The starting design was a small helical binder modelled against the pilus retraction motor protein PilT from Pseudomonadota.

Target sequence: MRILLDSHLLVWISEESPRLPKIVERLLEDGEHRFFFSAASLWELAIKSALGKSDYHVDVMQLYSELLDNEYEELPLSSRHAFALAGLPPIHKDPFDRMLIAQSISEGMLLLTSDETIARYNGTIKLAR

Starting binder: SDLFDFMIAFFADMLQNEDSEELKEYARAFEKQFPGNDLLSEFFREVIKSKSKEEIREAFERFRSRALS

Its first two helices lay across a largely hydrophobic surface. Binder F6, F10, Y26 and F30 covered target W43, I47, L77, P95, F96 and M99, while binder D13 paired with target R98, and E22 and E25 with target K53. All structures and binding effects described here were computed, not measured. Each design edited the template, meaning the best design so far.

## Design 1

M14->V + Y26->E + F34->D replaced residues resting on target P95 (M14), I47, P95 and F96 (Y26), and W43 (F34). The predicted effect was negative, and no reliable pose emerged. Trading aromatic rings for carboxylates probably suited this greasy surface poorly.

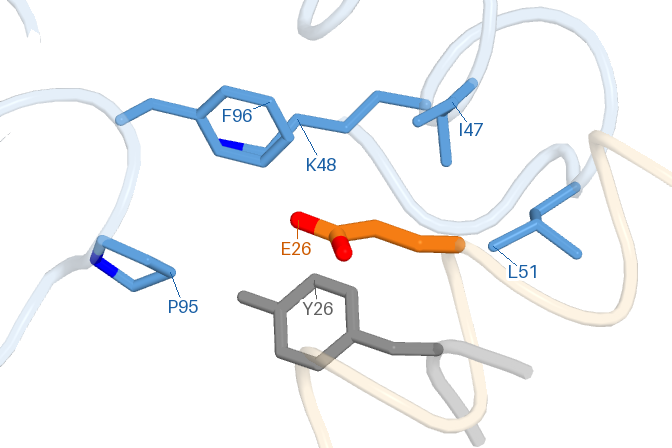
Y26->E near target I47, P95 and F96, with the old side chain gray, the new one orange and target residues blue. Dashes in these pictures mark polar contacts in a single prediction; the text follows the consensus of the predictions, so the two can differ.

## Design 2

F6->Y + F10->D + F34->I changed rings that lay against target W43, L77 and M99 (F6), P95 and F96 (F10), and W43 (F34). The modelled interaction got weaker, leaving the binder's placement uncertain. Burying a charge at position 10 was the likeliest cost, though it was not tested alone.

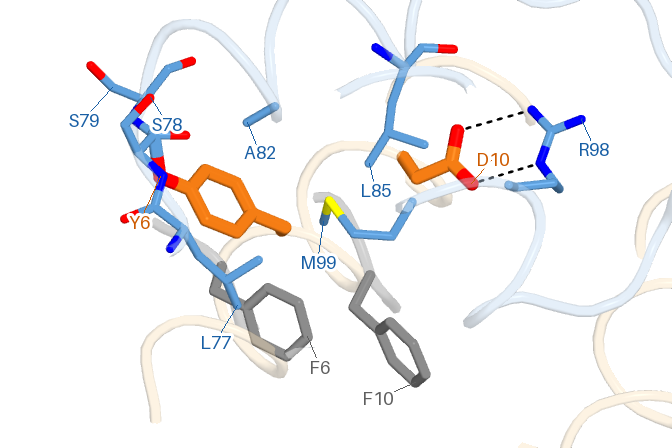
F6->Y + F10->D with target L77, A82, L85, R98 and M99.

## Design 3

In E18->G + E25->L + K32->E, the old E25 had touched target L51 and paired with K53. E18 had grazed target K93 and P95, and K32 target A50. Predicted binding was essentially unchanged, and the template stayed. L25 still met target L51, while G18 and E32 made no lasting contact, suggesting that the lost salt bridge was dispensable.

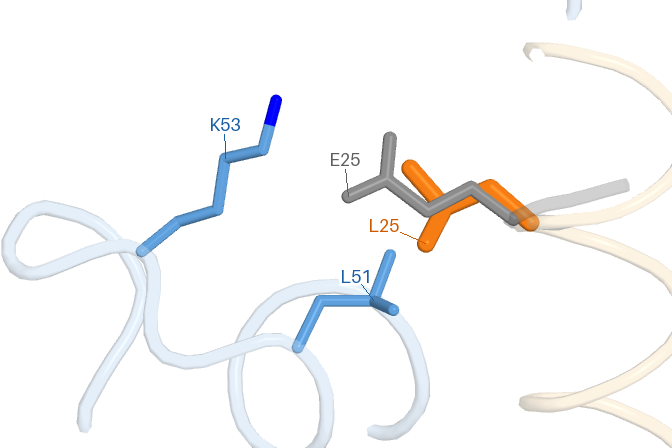
E25->L beside target L51 and K53.

## Design 4

F10->Y + N17->D + A29->M altered contacts with target P95 and F96 (F10) and I47 and L51 (A29), plus N17's slight reach toward P90, K93 and R98. This was expected to be a weaker binder, and it could not be placed with confidence. A buried hydroxyl at 10 or crowding at 29 could have been responsible.

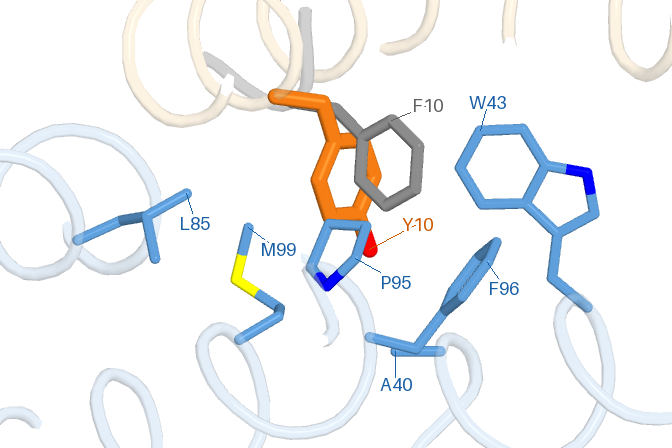
F10->Y among target W43, L85, P95, F96 and M99.

## Design 5

D2->E + Q33->E + I48->A acted at the margins: D2 had brushed target L77 and S79, Q33 had brushed A46 and I47, and binder I48 had no regular contact. The edits were predicted to boost binding, and this became the template. E2 now lay against target S78 and E33 against I47 and A50, while A48 stayed clear. Closer packing at the rim may have helped.

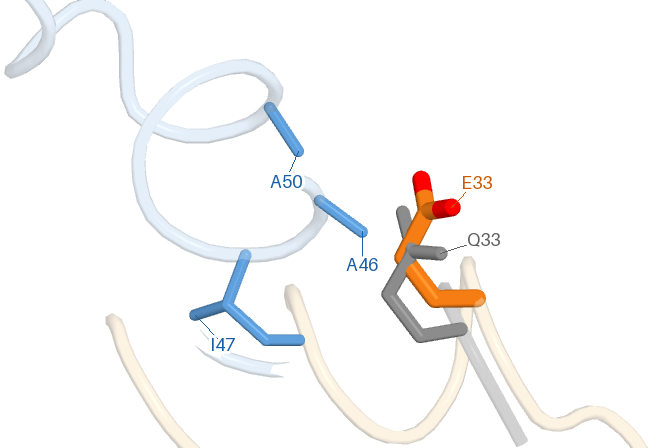
Q33->E next to target A46, I47 and A50.

## Design 6

Next came D5->T + A9->I + E18->L. D5 had hydrogen-bonded to target S79, A9 had sat on A82, and E18 had skimmed K93 and P95. The modelled interaction got much stronger, and all three edits were carried forward.

I9 reached target F83 as well as A82, L18 leaned on K93, and binder F10 added target W43 and M99. T5 gave up the hydrogen bond. Broader hydrophobic coverage probably outweighed that loss, although no single edit could be credited.

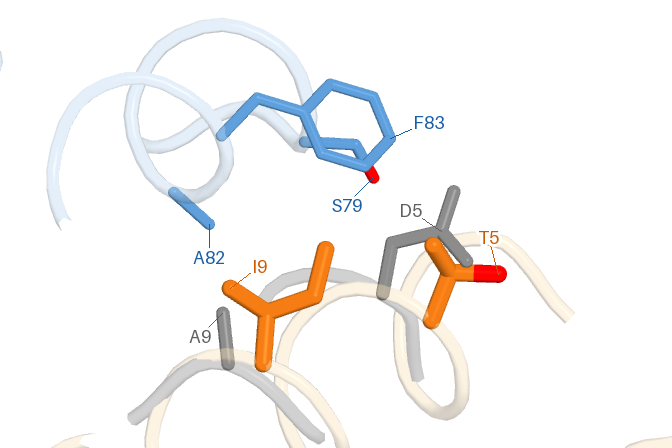
A9->I + D5->T with target S79, A82 and F83.

## Design 7

E2->H + F6->M + N17->S replaced a light contact with target S78 and S79 (E2), a ring spanning W43, L77, A82 and M99 (F6), and a side chain against K93 and R98 (N17). The combination was computed to be highly unfavorable. M6 held only target L77 and S78, H2 disengaged, and S17 hardly reached its partners. Binder F10, F30 and F34 also lost target W43, suggesting that the whole aromatic cluster had loosened.

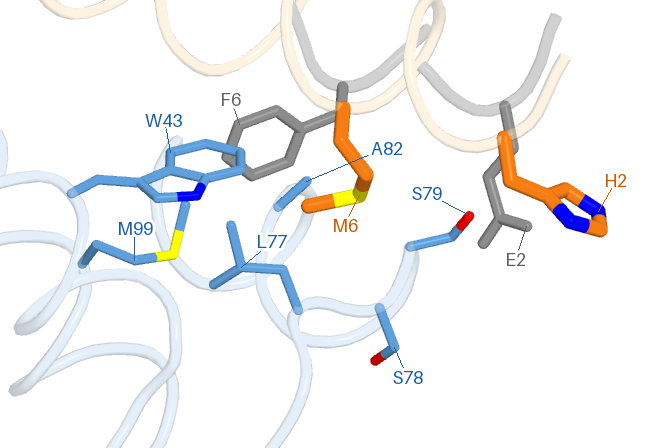
F6->M + E2->H near target W43, L77, S78, S79, A82 and M99.

## Design 8

M7->V + M14->T + E22->D shortened residues touching target W43, P95 and K93, respectively, the last through a salt bridge. The predicted effect was neutral, so the edits were not kept. T14 still reached target P95, but V7 and D22 fell out of contact. Neither the long methionines nor this salt bridge seemed essential.

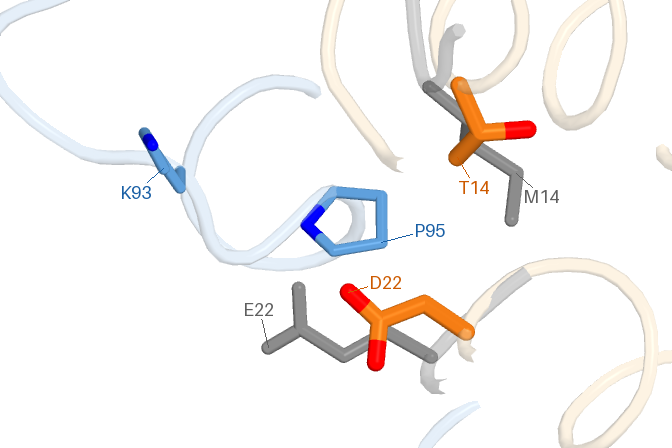
M14->T + E22->D beside target K93 and P95.

## Design 9

F10->Y + E22->R + F30->M involved the target K93 salt bridge (E22) and rings against target W43, P95, F96 and M99 (F10) and W43, I47 and F96 (F30). Predicted binding diminished sharply, with no dependable pose. As in design 4, tyrosine may have put a hydroxyl in a nonpolar pocket, but R22 could also have repelled target K93, and the ring at 30 was gone.

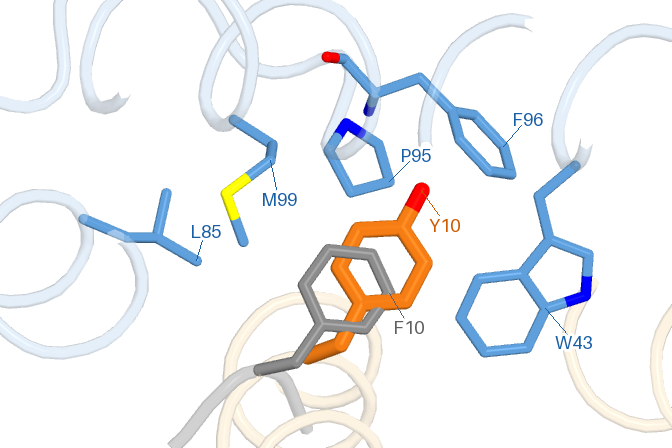
F10->Y surrounded by target W43, L85, P95, F96 and M99.

## Design 10

The single edit F30->I replaced the ring touching target W43, I47 and F96. It was computed to be unfavorable and was dropped. I30 kept target W43 and I47 but missed F96, and binder F6 lost W43. New hydrogen bonds from binder E2 to target S79 did not compensate. Hydrophobicity alone was apparently insufficient without the ring's reach.

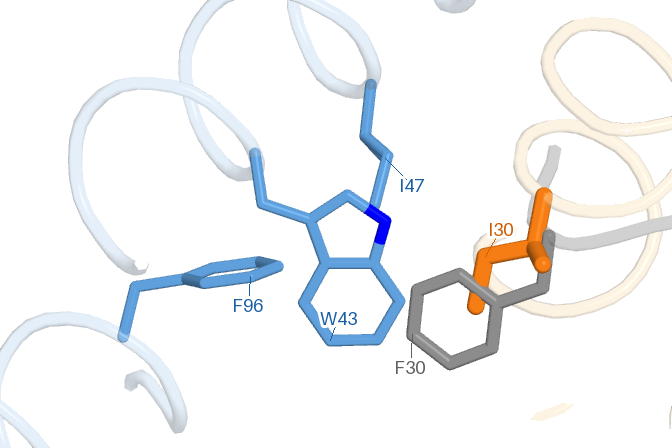
F30->I with target W43, I47 and F96.

## Design 11

E33->S changed only a helix 2 residue lying against target I47. The predicted effect was positive, making this the new template. S33 hydrogen-bonded to target W43, although binder F6 lost touch with that tryptophan. A small hydroxyl with a partner probably suited this hydrophobic edge better than a carboxylate.

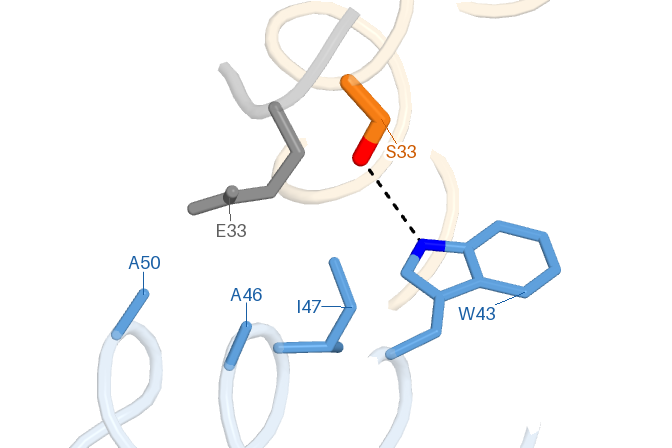
E33->S near target W43, A46, I47 and A50.

## Design 12

In D13->T + Y26->R + S33->A, D13 had touched target L85 and paired with R98, Y26 had covered I47, P95 and F96, and S33 had bonded to W43. The result was expected to be a far weaker binder, and its position was unresolved. Losing the polar pairings while putting a charge on a hydrophobic patch offered several possible causes.

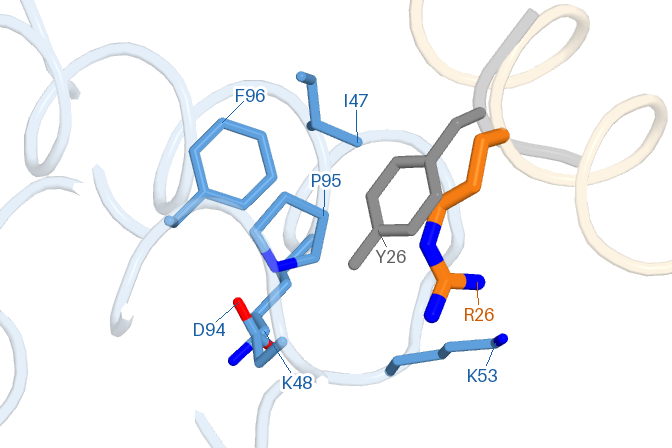
Y26->R near target I47, K53, P95 and F96.

## Design 13

M14->F + L18->A + E25->G changed residues against target P95 (M14), K93 and P95 (L18), and L51 and K53 (E25). The predicted effect was strongly negative, and no trustworthy arrangement was found. Phenylalanine may have crowded target P95, alanine offered less packing surface, and glycine may have destabilized helix 2.

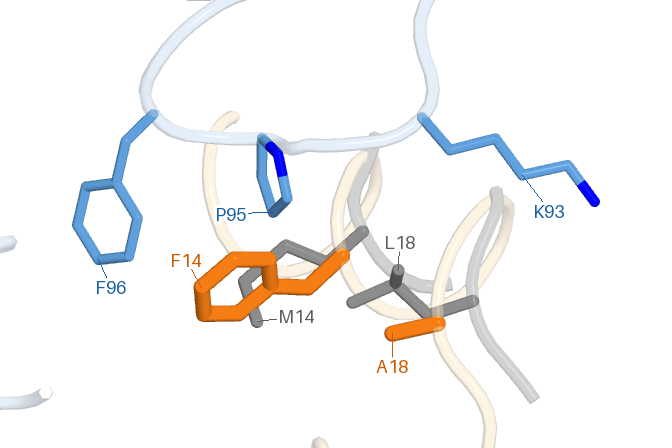
M14->F + L18->A with target K93, P95 and F96.

## Design 14

D13->M + E22->Q + E25->D edited the acids paired with target R98, K93 and K53, respectively. The modelled interaction got far weaker, without a well-defined pose. Since the bridges from 22 and 25 had each been lost earlier with little change, D13 was the main suspect, though the losses could have been cumulative.

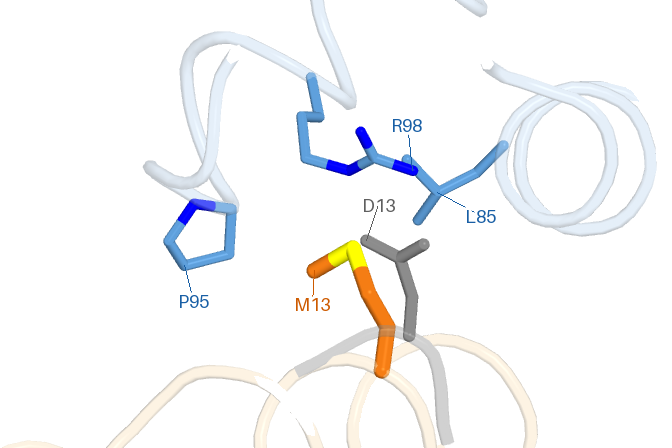
D13->M beside target L85, P95 and R98.

## Design 15

D13->Q + E22->Q + A29->F again changed the partners of target R98 and K93, along with the alanine against target I47 and L51. These edits were predicted to diminish binding greatly, and the docking was unreliable. Glutamine could not supply D13's charge, and a ring at 29 may simply not have fitted.

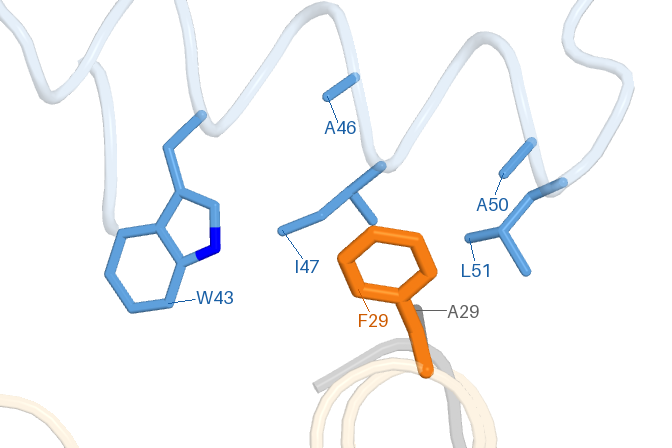
A29->F among target W43, A46, I47, A50 and L51.

## Design 16

In T5->V + E42->D + K53->L, T5 had just grazed target S79 and F83, while binder E42 and K53 lay outside the interface. Predicted binding held level, and the template was retained. V5 settled against target S79 and the others stayed out of contact, consistent with tolerant, peripheral sites.

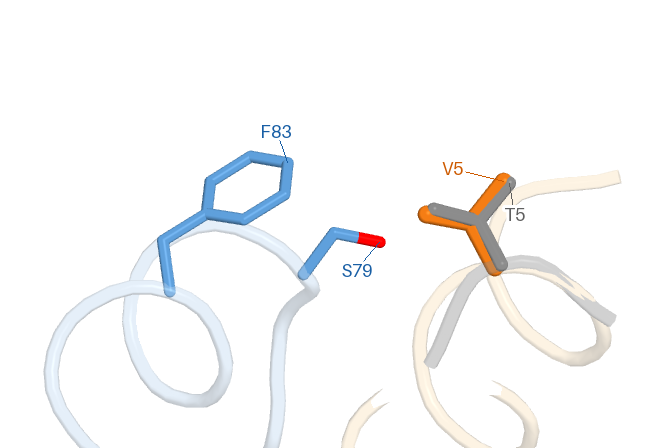
T5->V next to target S79 and F83.

## What the target wants

Design 11 was the best overall, carrying D2->E + D5->T + A9->I + E18->L + Q33->S + I48->A. It had a confidently modelled interface and was predicted to bind far more strongly than the start.

Final binder: SELFTFMIIFFADMLQNLDSEELKEYARAFEKSFPGNDLLSEFFREVAKSKSKEEIREAFERFRSRALS

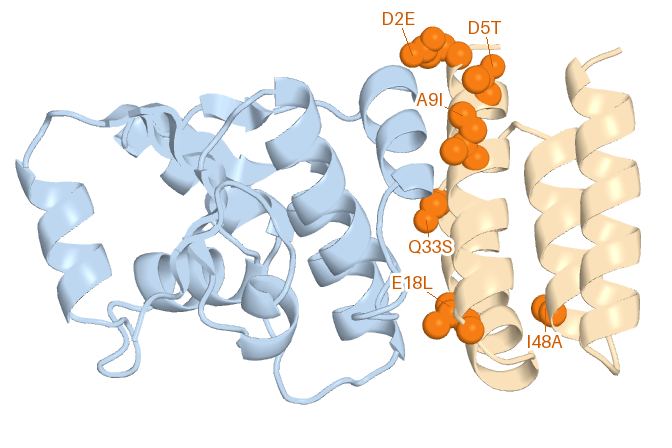
The final complex, with the target pale blue, the binder pale orange and side chains that differ from the start as orange spheres.

The predictions favored an aromatic core of binder F6, F10, Y26 and F30, with F34 alongside, over target W43, I47, L77, P95, F96 and M99. They also favored extending it with aliphatic residues, I9 toward target F83 and L18 toward K93 and P95, and placing serine at 33 to hydrogen-bond with target W43. Only the preferences at 30 and 33 rested on single edits.

Among the charges, binder D13 opposite target R98 looked most worth keeping, while the salt bridges from 22 and 25 seemed individually expendable. The predictions argued against charges or added hydroxyls in the aromatic core, swapping its rings for aliphatic side chains, and extra bulk at binder positions 14 and 29.